Researcher: The target is bacterial 6-carboxy-5,6,7,8-tetrahydropterin synthase: MYTVIKRIEVSASHRLHLSYQSKCENLHGHNWVITVYCRARELNEDGMVVDFTKIKTMVKDRLDHRDLNEVLPFNPTAENIARWVCDNVDCCYKVEVRESEGNVAVYEED

The starting nanobody, numbered sequentially along its chain, is: QVQLVESGGGLVQPGRSLRLSCAASGYIKSTATMAWYRQAPGKQRELVASIWSDGRAYYADSVKGRFTISRDNGKNTVYLQMNSLKPEDTAVYYCNVGITDYWGQGTQVTVSS

In silico complex, binder last:
Amino acid sequence: MYTVIKRIEVSASHRLHLSYQSKCENLHGHNWVITVYCRARELNEDGMVVDFTKIKTMVKDRLDHRDLNEVLPFNPTAENIARWVCDNVDCCYKVEVRESEGNVAVYEED
Amino acid sequence: QVQLVESGGGLVQPGRSLRLSCAASGYIKSTATMAWYRQAPGKQRELVASIWSDGRAYYADSVKGRFTISRDNGKNTVYLQMNSLKPEDTAVYYCNVGITDYWGQGTQVTVSS
Repeated sequence: MYTVIKRIEVSASHRLHLSYQSKCENLHGHNWVITVYCRARELNEDGMVVDFTKIKTMVKDRLDHRDLNEVLPFNPTAENIARWVCDNVDCCYKVEVRESEGNVAVYEED
Repeated sequence: QVQLVESGGGLVQPGRSLRLSCAASGYIKSTATMAWYRQAPGKQRELVASIWSDGRAYYADSVKGRFTISRDNGKNTVYLQMNSLKPEDTAVYYCNVGITDYWGQGTQVTVSS
């Protein structure tokens, strides 16, 4: 089993739609750290699980320097971002999203 | 490489219905999220609806209760059922699949008397 891990830094803003009133409903920014875990038993024709540059480009082009509420098709919690990246990146089985120091959400496939 | 082809747009009267389709050709991950966006003249592109592989859907407030997103994973196709159409729904409708920022030519929906 081959595993590759890509850490990506993203500067982006968001606000959350909550069932209760909170400061998180106001637009605010974070320096996000997104760590993408991909694996495969067999390498592709280029000898890779997945191209590191492709992972970086897919995540950064969509998220970096953006308002996440404008570019993401869901309420942009760290948990939803983690699942969305995992569900949409080839060979991905786990994503960690650090919203800020000490605030990390992890999504992992069963 | 994925190609997206939107269809099903047209000119309809207010209160009528349309069903949009978007077929993806090429490989997409089975867990890929599918979504519909729209862009009216002079406005920014906005999310209309999205659907996760497990069927969880999200809708913009302006269409909630009127539009229904669905998908056929066997055909790599996403649908948008648009009921009770209003002139404000007039736009070019685009689909998007996965994290890739690919936008096709879209399908025009015009709601007018």

Modeller: All structures and binding outcomes here are computed predictions, not experimental measurements.

Researcher: The first trial is Trp52Glu, in the binder's CDR2. What happens?

Modeller: It is a predicted loss. Trp52 rests against the target's Phe74, Arg83 and Trp84, and with glutamate the binder cannot be placed reliably. A small charged group probably cannot replace that broad ring, so tryptophan stays.

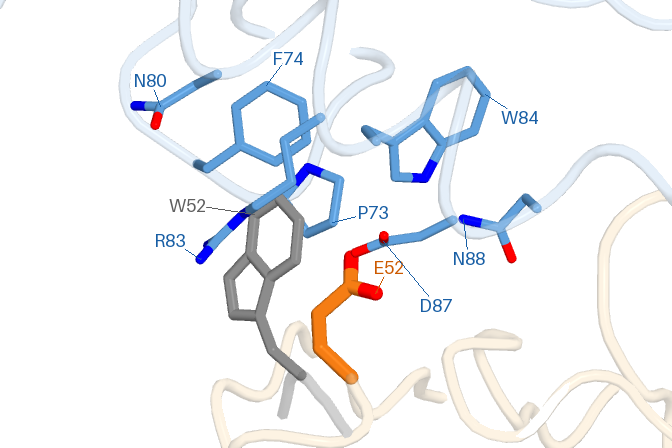
Trp52Glu, with the old side chain gray, the new one orange, and target residues including Phe74, Arg83 and Trp84 blue. Throughout, dashed lines are the polar contacts of just the one model drawn; some don't hold up in repeat predictions, and the text doesn't count them.

Researcher: What about Ala32Arg/Ile99Phe, in CDR1 and CDR3?

Modeller: The pair comes out behind in the prediction. Ala32 grazes target Asp87 and Asn88, while Ile99 nestles among Met58, Val59, Trp84, Asn88 and Val89. The larger replacements may crowd the site, but the variant's position is uncertain and neither can be blamed alone.

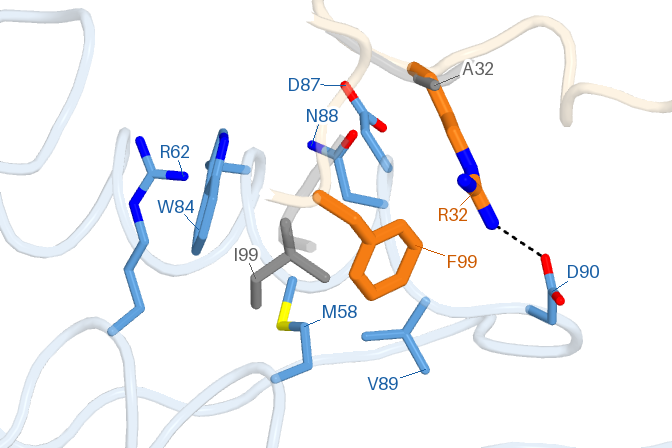
Ala32Arg/Ile99Phe with target Met58, Trp84, Asp87 and Asn88.

Researcher: And Ser50Phe, in CDR2?

Modeller: That is a large predicted gain and becomes the running best. Serine touches target Pro73 and hydrogen-bonds to its backbone. Phenylalanine gives up the bond but reaches Phe74 and Trp84 as well. Burying these rings apparently outweighs the losses, which include the binder's Tyr37 bond to target Arg62.

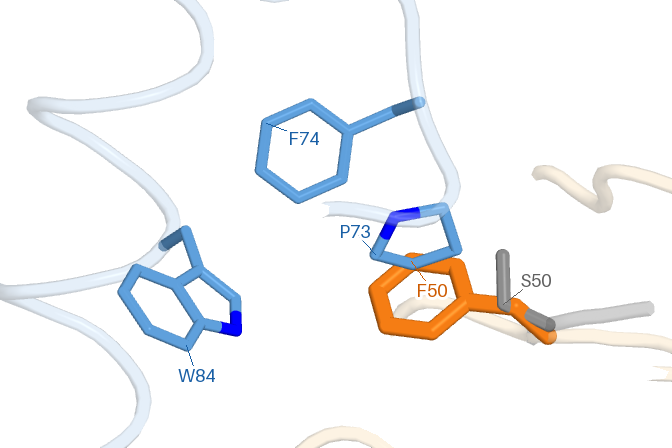
Ser50Phe with target Pro73, Phe74 and Trp84.

Researcher: How does Thr31Ser/Thr33Ala/Phe50Ser fare?

Modeller: It is predicted to be very harmful. In CDR1, Thr31 touches and hydrogen-bonds to target Asp87, and Thr33 does likewise with Asn88. The variant trims both, removes the Phe50 ring and has no dependable placement. Reverting position 50 could explain much of this, leaving the threonines' share unknown.

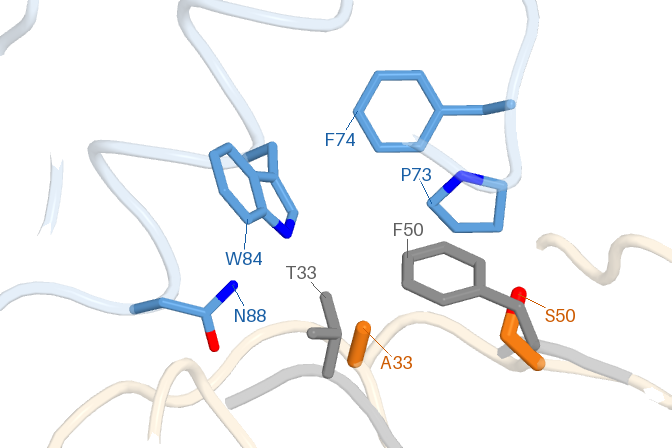
Thr33Ala/Phe50Ser laid onto the earlier design's pose, with target Pro73, Phe74, Trp84 and Asn88.

Researcher: What does Lys29Arg/Asp54Leu do, across CDR1 and CDR2?

Modeller: It is predicted to destabilize the complex greatly. Lys29 forms a salt bridge with target Glu109 and bonds to the backbone of Cys86, Val89 and Cys92. Arginine keeps most of this, exchanging Cys86 for Asp87. Leu54, however, loses the salt bridge to target Arg83. That looks costly, though arginine's bulkier head may also contribute.

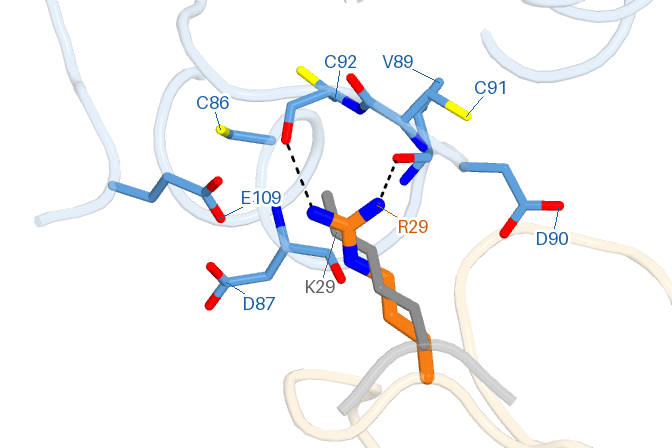
Lys29Arg with target Cys86, Asp87, Val89, Cys92 and Glu109.

Researcher: What about Trp52Gln?

Modeller: A large predicted loss. Glutamine only brushes target Arg83 and Asp87, abandoning the packing against Phe74 and Trp84, and the binder's Asp101 ends up near the similarly charged target Asp61. Since neutral glutamine and charged glutamate both lose, the missing ring is the likely common cause.

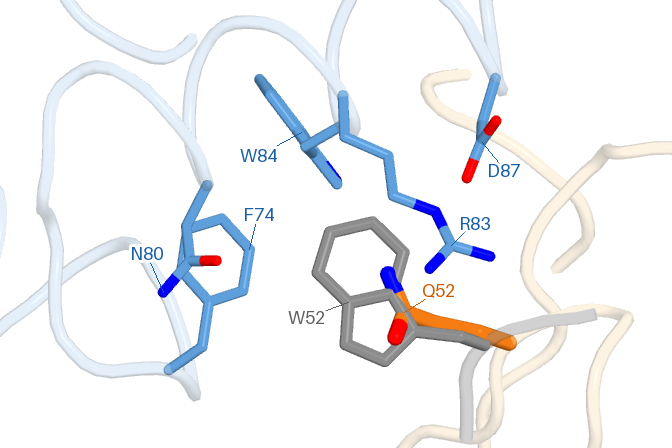
Trp52Gln with target Phe74, Arg83, Trp84 and Asp87.

Researcher: And Tyr27His/Ile99Gln, in CDR1 and CDR3?

Modeller: This comes out ahead in the prediction, and both substitutions join the running best. Tyr27 hardly reaches target Asp90, whereas histidine lies against it and forms a hydrogen bond. Gln99 loses isoleucine's contact with target Met58, keeps Trp84 and Asn88, and meets Arg62 through packing and a backbone hydrogen bond. Polar groups plausibly suit these polar neighbours, but the trial does not separate their contributions.

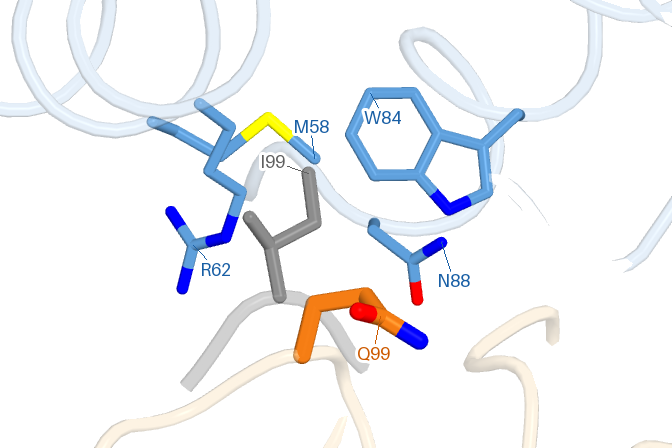
Ile99Gln with target Met58, Arg62, Trp84 and Asn88.

Researcher: What happens with Asp54Ser?

Modeller: It is predicted to be harmful. Serine scarcely touches target Arg83, where aspartate makes a salt bridge. The binder's Arg56 no longer sits close to that positive charge, yet any relief seems too small to repay the lost pairing.

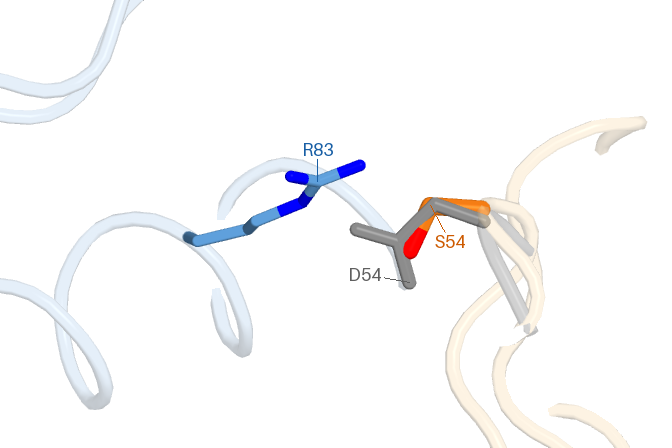
Asp54Ser with target Arg83.

Researcher: How about Phe50Glu/Ser53Glu/Tyr58Trp, all in CDR2?

Modeller: It falls far behind in the prediction. Glu50 gains a salt bridge to target Arg62 and a hydrogen bond to Trp84, but no longer packs against Phe74 or Trp84. Glu53 loses serine's faint contacts with target Arg83 and Asp87, while Trp58 touches Pro73 as tyrosine does. New polar bonds may be poor compensation for aromatic packing, although all three substitutions could matter.

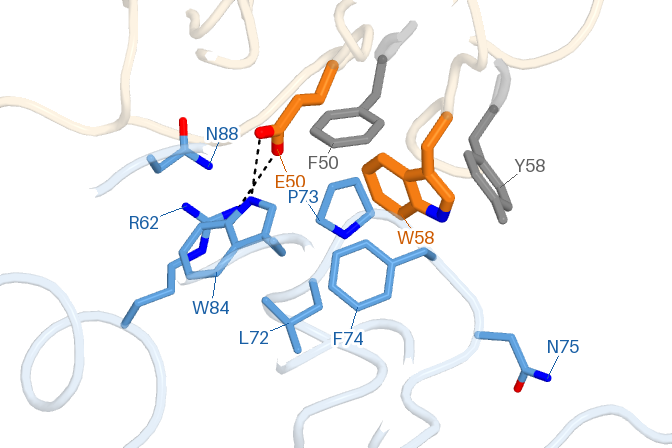
Phe50Glu/Tyr58Trp with target Arg62, Pro73, Phe74 and Trp84.

Researcher: And Thr31Lys/Ser53Arg/Asp54Thr?

Modeller: The predicted loss is large, with no trustworthy binding arrangement. The substitutions remove the threonine bonded to target Asp87 and the aspartate paired with Arg83. They also add positive charge near that arginine, so repulsion is a possible factor.

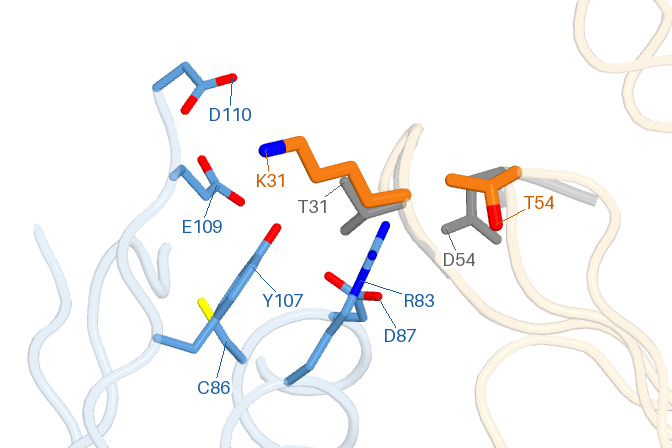
Thr31Lys/Asp54Thr with target Arg83, Asp87 and Glu109.

Researcher: What does Thr31His do by itself?

Modeller: It is predicted to destabilize the complex. Threonine fits against target Asp87 and bonds to its backbone, while histidine merely skims Asp87 and Glu109. A new bond from the binder's Ser53 to target Arg83 does not compensate, suggesting that position 31 suits a compact side chain with a hydroxyl.

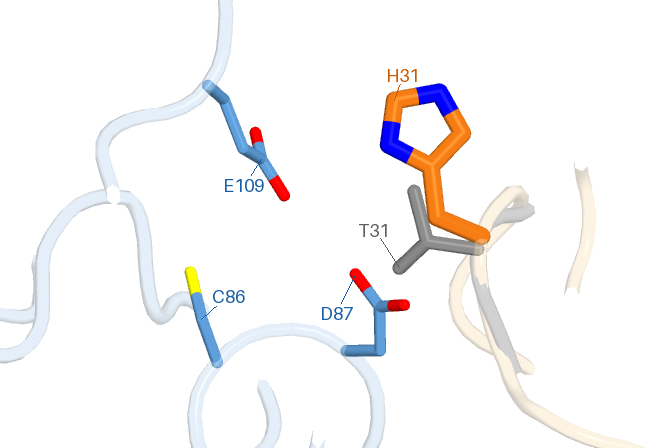
Thr31His with target Cys86, Asp87 and Glu109.

Researcher: What about Tyr58Asn?

Modeller: It is predicted to be harmless but brings no advantage, so the running best keeps tyrosine. Packing against target Pro73 dwindles to light contact with Pro73 and Phe74, which implies that this binder ring contributes little.

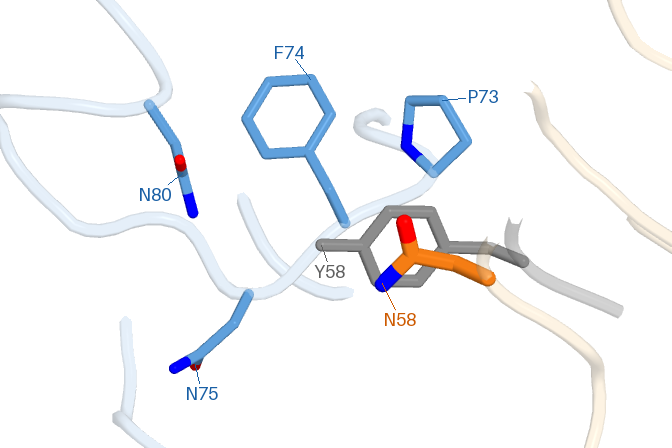
Tyr58Asn with target Pro73 and Phe74.

Researcher: And Arg56Tyr, also in CDR2?

Modeller: That is a large predicted loss. Arg56 lies near target Arg83, so removing its charge might seem attractive, yet the tyrosine variant has no convincing placement. The contacts do not explain this result.

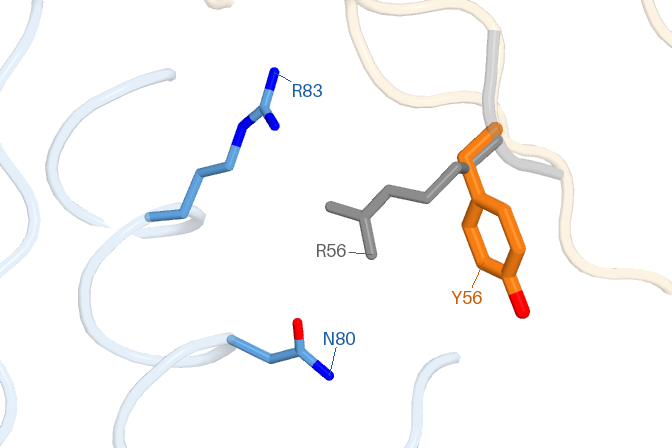
Arg56Tyr laid onto the earlier design's pose, with target Asn80 and Arg83.

Researcher: How does Ser53Lys/Gly98Tyr fare?

Modeller: It comes out far behind in the prediction, and its docking is uncertain. Ser53 lightly touches target Arg83 and Asp87, and Gly98, in CDR3, just reaches Asn88. Lysine might repel Arg83, or tyrosine might not fit where glycine lets the loop turn.

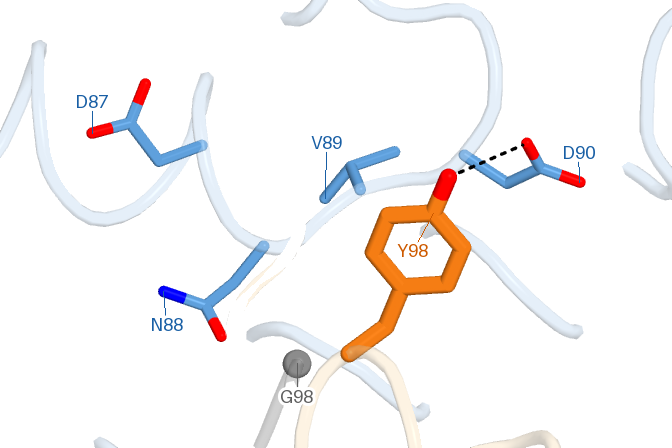
Gly98Tyr with target Asp87, Asn88, Val89 and Asp90.

Researcher: What about Thr31Leu/Phe50Val/Trp52Leu?

Modeller: Together they are predicted to be very harmful, leaving no reliable pose. Leu31 lacks a hydroxyl to offer target Asp87, and both rings covering target Phe74 and Trp84 are gone. Hydrophobic character alone is probably insufficient without matching size and shape.

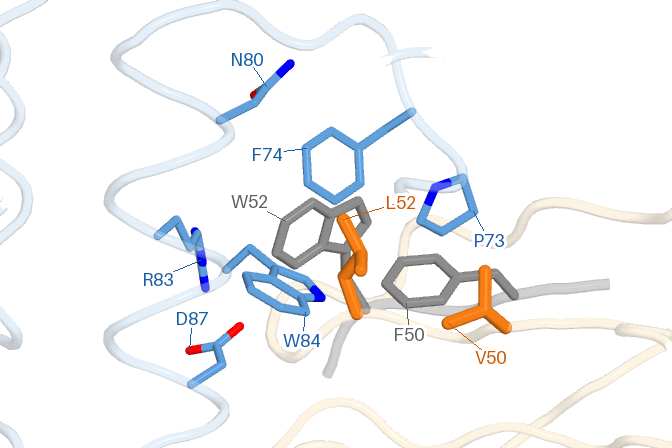
Phe50Val/Trp52Leu with target Pro73, Phe74, Arg83 and Trp84.

Researcher: And Phe50Leu/Trp52Phe?

Modeller: This is predicted to destabilize the complex strongly. Leu50 retains target Pro73 but loses Phe74 and Trp84, while Phe52 retains Phe74 and Trp84 but loses Arg83. Even these conservative substitutions seem to leave too much of the patch uncovered.

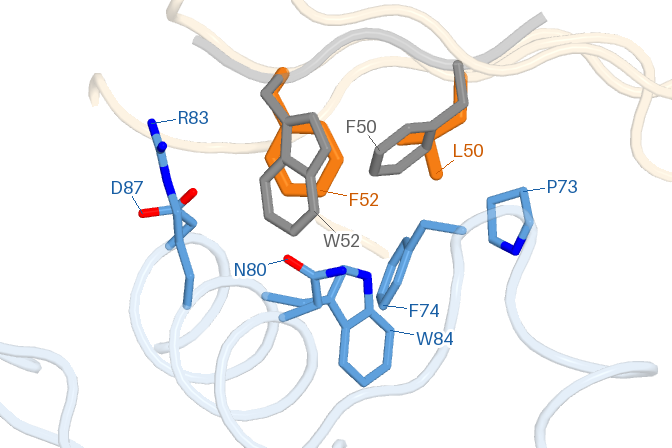
Phe50Leu/Trp52Phe with target Pro73, Phe74, Arg83 and Trp84.

Researcher: What happens with Tyr58Asn/Asn96Asp/Thr100Tyr, spanning CDR2 and CDR3?

Modeller: It is a predicted gain, and all three enter the running best. Asn58 replaces packing against target Pro73 with a hydrogen bond to its backbone. Before and after, position 96 has no steady target contact and position 100 only grazes Arg62. Elsewhere, the binder's Ala32 gains a backbone bond with target Asp87, Lys29 gains packing against Val89, and Thr33 shifts its packing from Asn88 to Trp84, which Gln99 leaves. Since Tyr58Asn alone is neutral, the CDR3 substitutions probably contribute, perhaps by adjusting how the loops sit.

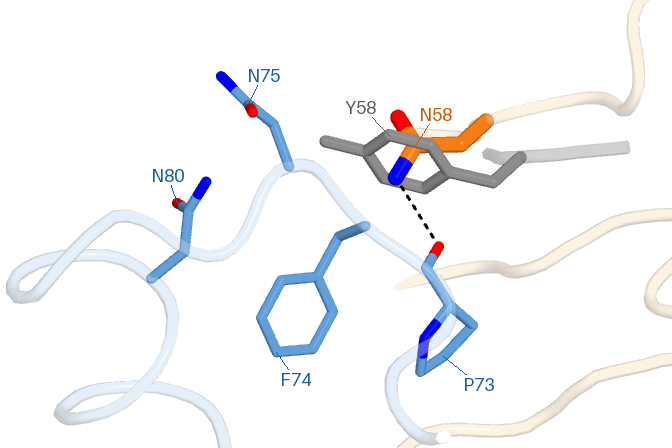
Tyr58Asn with target Pro73, Phe74, Asn75 and Asn80.

Researcher: Which design is best overall?

Modeller: The one carrying Tyr27His/Ser50Phe/Tyr58Asn/Asn96Asp/Ile99Gln/Thr100Tyr. It comes out far ahead of the start in the prediction, with a confidently modelled interface. Its sequence is: QVQLVESGGGLVQPGRSLRLSCAASGHIKSTATMAWYRQAPGKQRELVAFIWSDGRANYADSVKGRFTISRDNGKNTVYLQMNSLKPEDTAVYYCDVGQYDYWGQGTQVTVSS

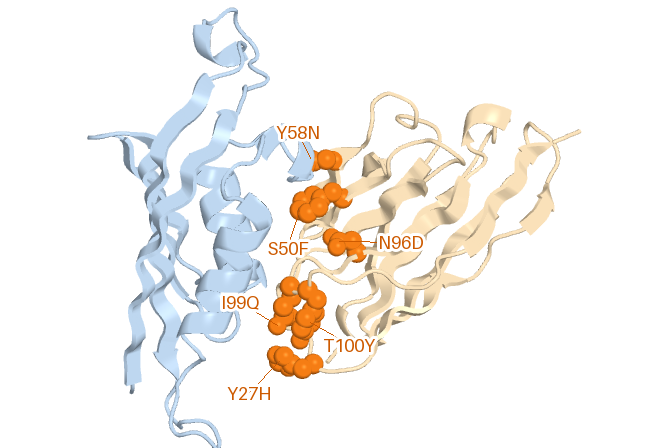
The whole final complex, with the target pale blue, the binder pale orange and side chains that differ from the start as orange spheres.

Researcher: What does this target want from a binder?

Modeller: Above all, the predictions favor large aromatics, Phe50 and Trp52, over the target's Pro73, Phe74, Arg83 and Trp84. Beside that patch they favor Asp54 paired with target Arg83, and Thr31 against Asp87. Arg56 is preferred to tyrosine for unclear reasons, while position 58 needs no ring.

Polar contacts complete the modelled interface, though none is tested alone: binder His27 with target Asp90, Lys29 with Glu109 and nearby backbone, Thr33 with Trp84 and Asn88, and Gln99 with Asn88 and Asp90. The predictions argue against smaller or polar residues at 50 and 52, losing the acid at 54, and bulk at 31. More tentatively, they disfavor charged residues at 53 and a large side chain at 98.